# Substitutions in a minibinder designed against LSm6

The target was U6 snRNA-associated Sm-like protein LSm6 from Euacanthomorphacea, a subunit of the ring-shaped, RNA-binding LSm complexes.

Target sequence: MSLRKQTPSDFLKQIIGRPVVVKLNSGVDYRGVLACLDGYMNIAIEQTEEYVNGQLKNKYGDAFLRGNNVLYISTQKRKV

Starting 92-residue binder: SASIEEKVRALESVLRLLRERYGMSEREIRLYLRAYREGLEEGLAPIPVFAIPKSEEVLREVAERMVPGMVALMLSPEGIEVVFPPPPRSSQ

Co-folded model of the target and the binder:
Amino acid sequence: MSLRKQTPSDFLKQIIGRPVVVKLNSGVDYRGVLACLDGYMNIAIEQTEEYVNGQLKNKYGDAFLRGNNVLYISTQKRKV
Amino acid sequence: SASIEEKVRALESVLRLLRERYGMSEREIRLYLRAYREGLEEGLAPIPVFAIPKSEEVLREVAERMVPGMVALMLSPEGIEVVFPPPPRSSQ
């Protein structure tokens, strides 16, 4: 069996350009299309909506988030 | 694959490792775990993001603490690392 099923590069290609939810350490969610992850701890999102307690609070075009403010990035689970 | 409880416990183990190396308050750990559990319970696929200096040793230690179905991202000035759990052992 191989060492792993998927390379880091393949994984990143699969999530870039997809709709994501980004959970911040403040408890706020940013929903949009993941545009970029870079090695300077930045996360870029397009068509961004800000949600607080499940309620839409703002809409932005592009948003840049510092990685140290992010808890997780999530895509919707795939069905087989 | 691992249950929600197994994934949350695995993330706690990772966060406490990172606390020792890079500093992280108990409050930050609890917040992280709550958010992660909530994401899993909502049917999302949360991918924890750690903004920390790259270290081969830390990458290995994090991976060893992870369970099947988890994936994490480490963001550093040196680049982006995707961390997967180790493959299942085939030993007796």
């Amino acid at each position: 069996m191989s060492l792993r099923k998927q390379t880091p590069s393949d994984f990143l290609k699969q999530i870039i350009g997809r709709p994501v939810v980004v959970k911040l350490n403040s408890g706020v969610d940013y929903r949009g299309v993941l545009a970029c992850l870079d090695g300077y701890m930045n996360i870029a999102i397009e068509q961004t909506e800000e949600y607080v307690n499940g309620q839409l609070k703002n809409k932005y075009g592009d948003a840049f988030l510092r990685g140290n403010n992010v808890l997780y990035i999530s895509t919707q689970k795939r069905k087989v | 694959s691992a249950s929600i409880e197994e994934k949350v416990r695995a993330l706690e183990s990772v966060l406490r490792l990172l606390r020792e190396r890079y500093g992280m308050s108990e409050r930050e750990i609890r917040l992280y775990l709550r958010a992660y559990r909530e994401g899993l319970e909502e049917g999302l696929a949360p991918i924890p993001v750690f903004a920390i200096p790259k270290s081969e040793e830390v990458l290995r230690e994090v991976a060893e603490r992870m369970v099947p179905g988890m994936v994490a991202l480490m963001l550093s000035p040196e680049g982006i690392e995707v961390v997967f759990p180790p493959p299942p052992r085939s030993s007796q």

The site comprised the target strand from Leu71 to Gln76, a helix bearing Phe11, and the segment from Leu37 to Met41. All structures and outcomes were computed, and none was measured experimentally. Every substitution was made in the binder, and each mutant was built from and compared with the working design, the best obtained up to that point.

## 1. Pro46 to Ser and Phe84 to Tyr

Pro46, in the binder's first strand, lay against target Tyr72, and loop residue Phe84 against target Gln6 and Phe11. The prediction for the pair was a large impairment. No reliable complex emerged; either added hydroxyl may have been ill-suited to a largely nonpolar contact.

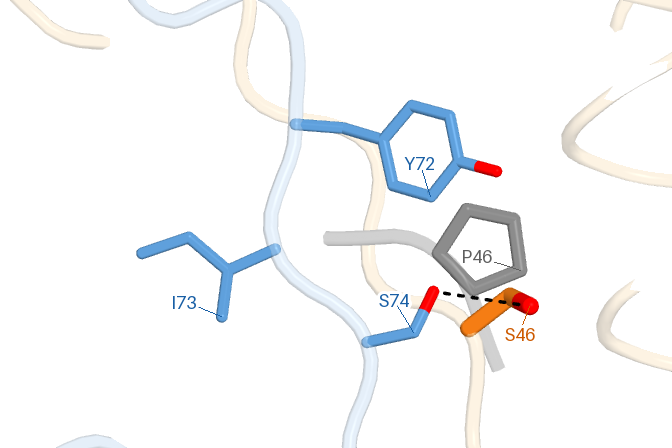
Pro46 to Ser beside target Tyr72, Ile73 and Ser74, with the old side chain gray, the new one orange and target residues blue. Each close-up shows one of several predicted models, with close polar atoms joined by dashes; the text follows the consensus of the predictions, so the two can differ.

## 2. Pro53 to Arg

Loop residue Pro53 had no persistent target contact. With arginine there, predicted binding declined. Arg53 made no lasting contact either, but binder Ala45 lost its backbone hydrogen bond to target Thr75. Proline may have helped indirectly by stiffening the loop.

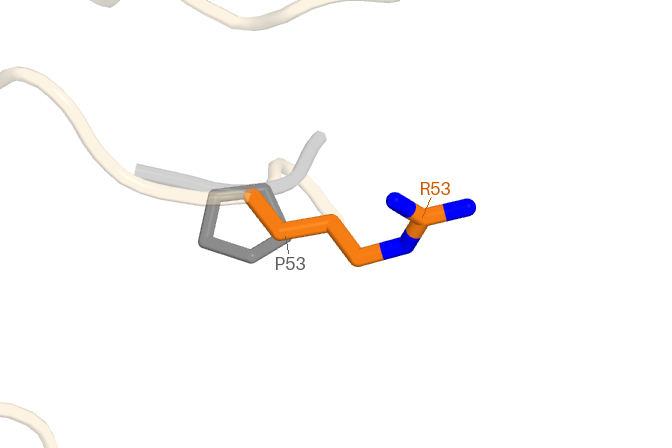
Pro53 to Arg, with no target residue close enough to show.

## 3. Pro48 to Ser

Pro48, in the first strand, only grazed target Leu71 and Tyr72. The serine mutant was predicted to bind far more weakly than the working design. Its placement was uncertain, suggesting that the proline ring mattered for shaping the strand.

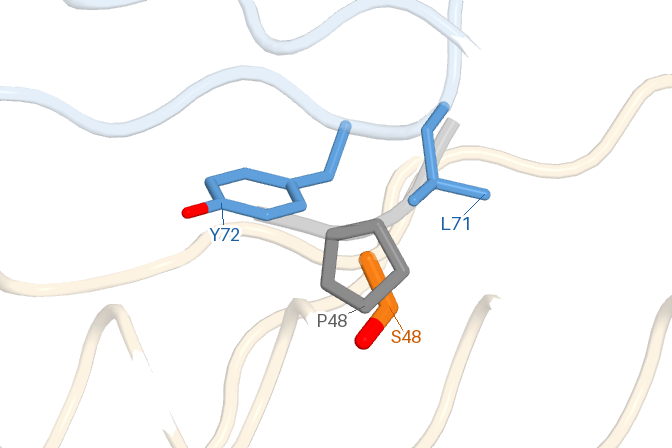
Pro48 to Ser near target Leu71 and Tyr72.

## 4. Val49 to Lys and Ala51 to Gly

Val49, in the first strand, contacted target Val70, Tyr72 and Ile73 and paired its backbone with Leu71. Loop residue Ala51 met target Met41 and Asn68. Together, the substitutions were a probable impairment in the model. Docking became unreliable, perhaps through a charge among hydrophobic side chains, a looser loop, or both.

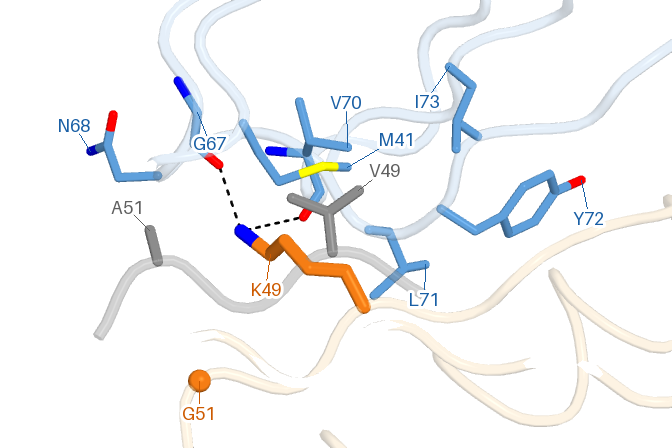
Val49 to Lys and Ala51 to Gly near target Met41, Asn68 and Val70 to Ile73.

## 5. Ala51 to Ser

Ala51, adjoining target Met41 and Asn68, was replaced alone. Predicted binding was essentially unchanged, and alanine was retained. Serine still touched Asn68 and hydrogen-bonded to the backbone of target Gly67 and Asn68, possibly offsetting its lost contact with Met41.

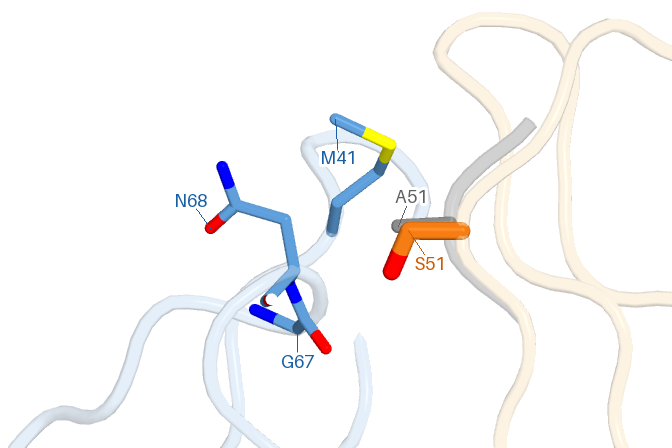
Ala51 to Ser beside target Met41, Gly67 and Asn68.

## 6. Gly43 to Thr and Pro48 to Gly

Loop residue Gly43 brushed target Lys77, and Pro48 brushed target Leu71 and Tyr72. This mutant was computed to be a much weaker binder. No dependable pose was found. Removing Pro48 had already been costly, although threonine may also have strained the loop.

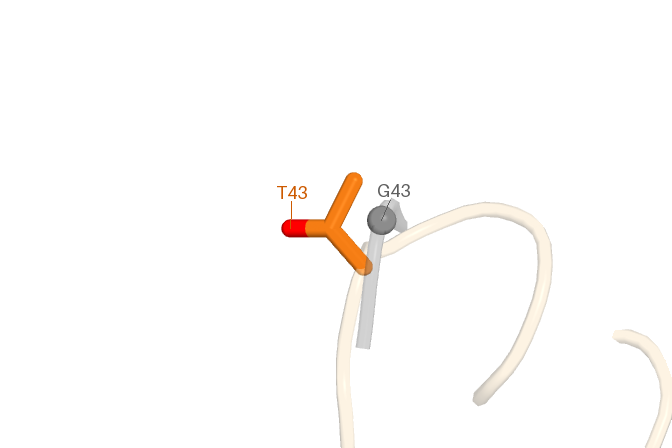
Gly43 to Thr, overlaid on the earlier pose, with no target residue in range.

## 7. Leu31 to Ser and Leu44 to Phe

Leu31, in the second helix, rested on target Asn25, and first-strand Leu44 on target Ser74. The modelled effect was an impairment. The complex was poorly defined; serine may have offered too little surface, or phenylalanine too much bulk.

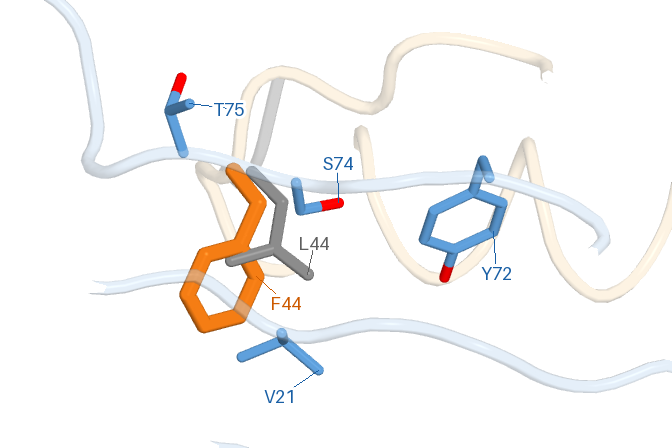
Leu44 to Phe near target Val21, Tyr72, Ser74 and Thr75.

## 8. Ala35 to Phe and Ala51 to Glu

Ala35, in the second helix, lightly touched target Lys23, Leu71 and Tyr72, while Ala51 met target Met41 and Asn68. Predicted binding fell sharply. The binder could not be placed reliably, and either larger side chain could have crowded the interface.

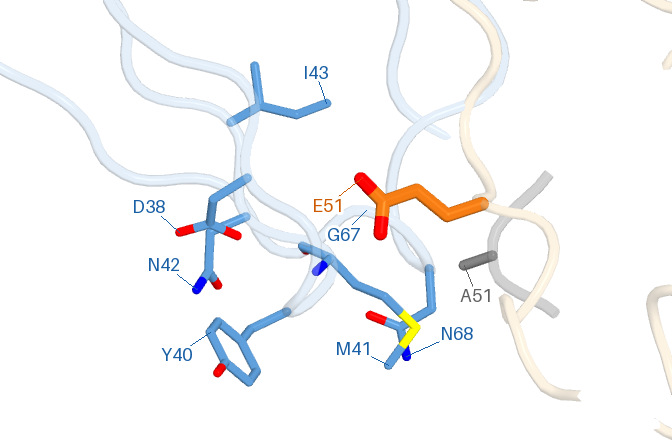
Ala51 to Glu, overlaid on the earlier pose, near target Asp38, Met41 and Asn68.

## 9. Leu11 to Phe and Ser90 to Arg

Neither Leu11, in the first helix, nor Ser90, near the C-terminus, consistently reached the target. The mutant was predicted to bind far more strongly and became the working design.

Neither new residue made steady contact. Binder Ala35 and Leu44 gained packing against target Tyr72, while the Tyr32 and Ala45 hydrogen bonds to target Leu71 and Thr75 disappeared, as did contact between binder Leu75 and target Ile43. These mixed changes did not explain the gain.

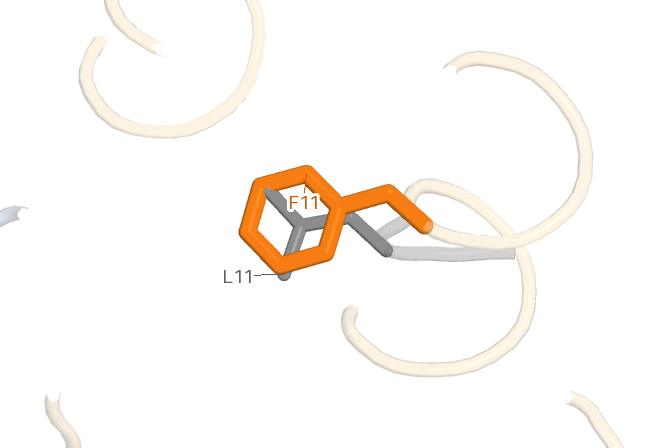
Leu11 to Phe in the binder, with no target residue nearby.

## 10. Tyr36 to Met and Gly43 to Glu

Second-helix Tyr36 skimmed target Tyr72, and Gly43 skimmed target Lys79. The pair gave a severe predicted impairment. No credible pose remained. With so little original contact, a disturbance of the binder's own shape was one possible cause.

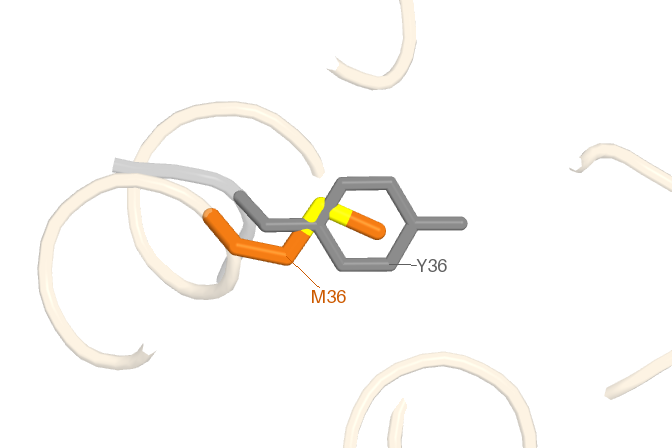
Tyr36 to Met, overlaid on the earlier pose, with no target residue in range.

## 11. Leu44 to Tyr and Ile80 to Glu

Leu44 contacted target Tyr72 and Ser74, and third-strand Ile80 contacted target Leu12, Leu37 and Asp38. Computed binding declined steeply. The pose was unresolved. Glutamate would plausibly be unwelcome beside two leucines and an aspartate, though tyrosine may have contributed.

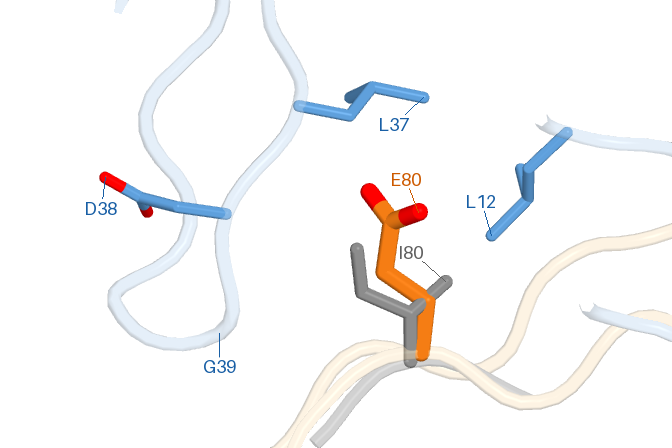
Ile80 to Glu, overlaid on the earlier pose, near target Leu12, Leu37 and Asp38.

## 12. Tyr32 to Arg and Lys54 to Phe

Second-helix Tyr32 leaned on target Leu71, whereas loop residue Lys54 had no stable contact. The mutant was a stronger predicted binder, and both substitutions were carried forward.

Arg32 kept the packing and restored the hydrogen bond to the Leu71 backbone, while Phe54 made no steady contact. Binder Leu31 gained contacts with target Asn25 and Leu71, and binder Phe84 with target Thr7. Arginine's long, hydrogen-donating side chain offered a plausible explanation, but it was not tested alone.

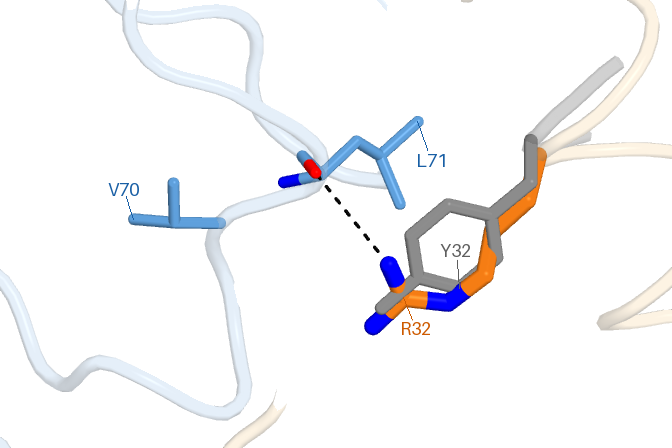
Tyr32 to Arg beside target Val70 and Leu71.

## 13. Ala45 to Lys and Gly79 to Leu

The backbone of first-strand Ala45 hydrogen-bonded to target Ser74, and third-strand Gly79 grazed target Gly39. The calculations indicated a large impairment. Both interactions survived, but binder Phe84 lost contact with target Thr7 and Pro8. These modest changes left the size of the decline unexplained.

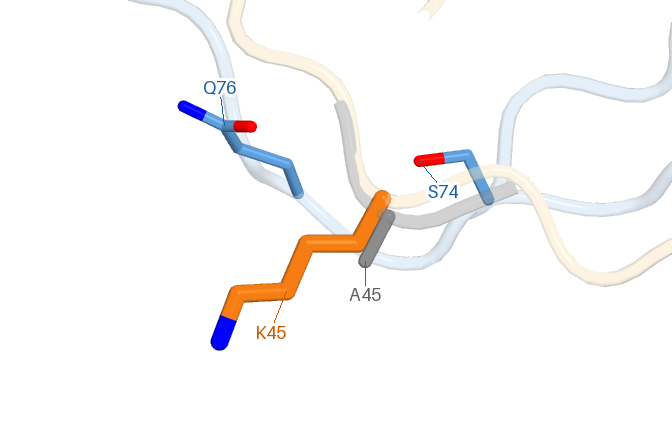
Ala45 to Lys near target Ser74 and Gln76.

## 14. Leu73 to Asn and Ser76 to Ala

In the binder's second strand, Leu73 lightly touched target Leu12, Leu37 and Ile73, and Ser76 brushed target Gly39, Tyr40 and Met41. Predicted binding dropped greatly.

Neither replacement held a contact, and the binder shifted. Its Val49 reached target Met41, but Arg32 lost its hydrogen bond, and Ile80 and Phe84 parted from target Leu37 and Thr7, respectively. Asparagine may have disrupted a hydrophobic cluster, although its effect was not isolated.

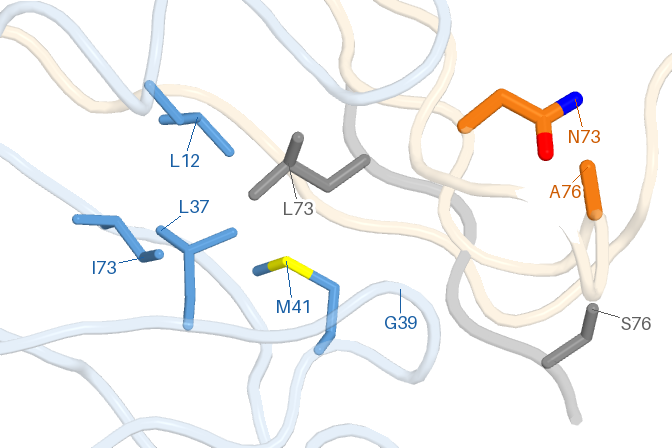
Leu73 to Asn and Ser76 to Ala near target Leu12, Leu37, Gly39, Met41 and Ile73.

## 15. Val49 to Asn

Val49 still sat against target Val70, Tyr72 and Ile73, with its backbone bonded to Leu71. The asparagine mutant was expected to bind much more weakly. As with the lysine-containing mutant, no clear pose emerged, implying that this position needed a nonpolar, strand-favoring residue.

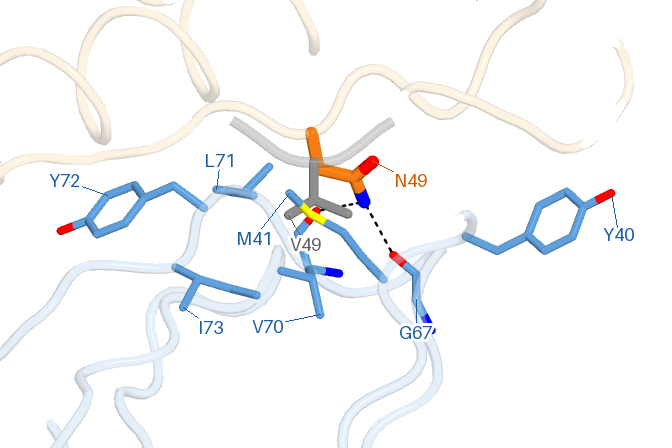
Val49 to Asn near target Met41 and Val70 to Ile73.

## 16. Ile47 to Met

First-strand Ile47 met target Phe11 and paired its backbone with target Ile73. Methionine caused a major predicted impairment. The complex became uncertain, suggesting that hydrophobicity was insufficient without isoleucine's branched shape and preference for strands.

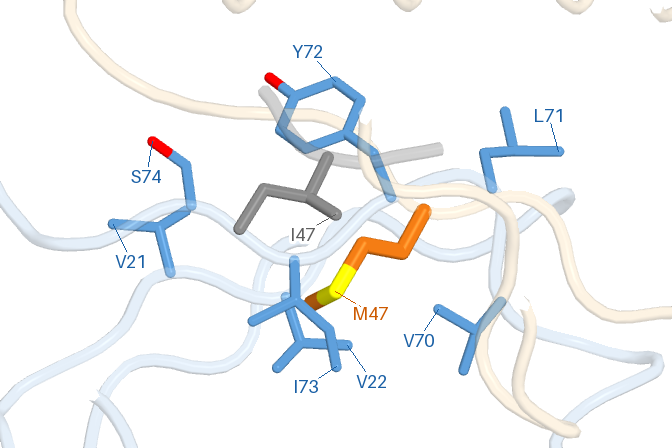
Ile47 to Met, overlaid on the earlier pose, near target Val21, Val22 and Val70 to Ser74.

## 17. Pro46 to Lys and Ala51 to Thr

Pro46 lay against target Tyr72, and Ala51 against target Asn68. Modelled binding declined heavily. As in the earlier mutant lacking Pro46, docking was unreliable. Loss of the ring against tyrosine was a plausible cause, but threonine could not be excluded.

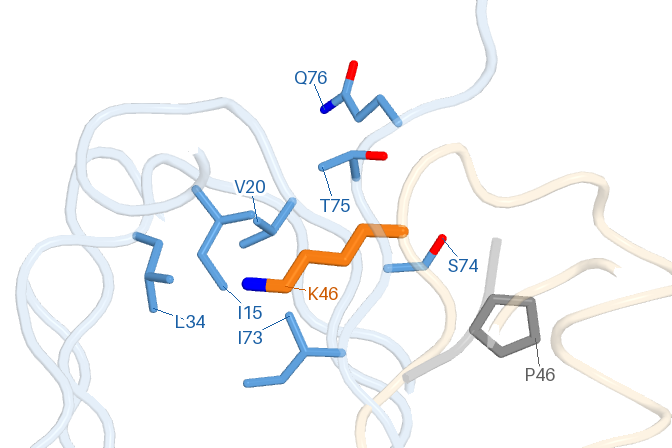
Pro46 to Lys, overlaid on the earlier pose, near target Ile73, Ser74 and Thr75.

## 18. Gly39 to Ala

Gly39, in the binder's second helix, scarcely reached target Tyr72. The alanine mutant was predicted to bind more strongly and became the working design.

Its methyl group packed against Tyr72 and probably also steadied the helix. Binder Val49, Leu73 and Ile80 gained contact with target Met41, although Ala51 left target Asn68, and Phe84 left target Thr7 and Pro8.

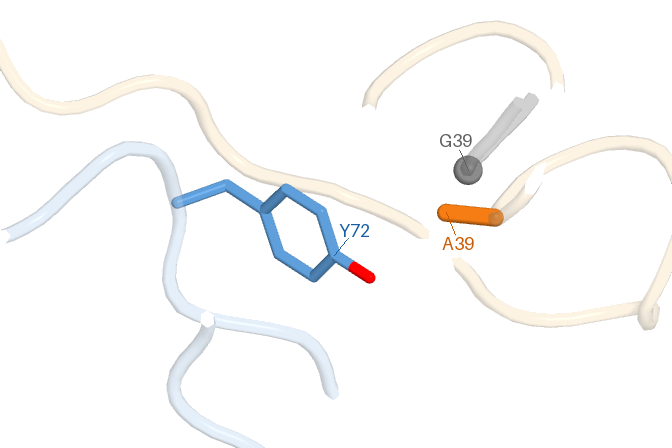
Gly39 to Ala in the binder, beside target Tyr72.

## Final design and interface requirements

Mutant 18 was the best overall, with a confidently modelled interface and far better predicted binding than the starting binder. It carried Leu11 to Phe, Tyr32 to Arg, Gly39 to Ala, Lys54 to Phe and Ser90 to Arg.

Final sequence: SASIEEKVRAFESVLRLLRERYGMSEREIRLRLRAYREALEEGLAPIPVFAIPFSEEVLREVAERMVPGMVALMLSPEGIEVVFPPPPRRSQ

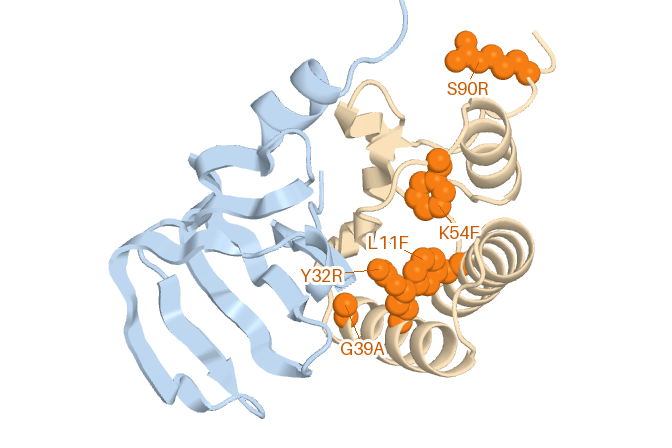
The final complex, with the target pale blue, the binder pale orange and side chains differing from the start as orange spheres.

The predictions favored a binder strand pairing with target Leu71, Ile73 and Thr75, with branched hydrophobic residues at binder positions 47 and 49 and proline at 48. Target Tyr72 suited compact nonpolar partners, namely binder Ala35, Ala39 and Pro46, while the backbone of target Leu71 accepted a hydrogen bond from Arg32. Hydrophobic binder residues covered target Phe11 (Ile47, Val71, Val82 and Phe84) and Met41 (chiefly Val49, Leu73, Leu75 and Ile80). Binder position 51 accommodated small side chains, alanine or serine.

The predictions disfavored a polar residue at binder position 49, methionine at 47, and removal of Pro48 or Pro53. On the weaker evidence of paired substitutions, they also argued against replacing Gly43 or Pro46, aromatic residues at 44, and polar or charged residues at 73 and 80.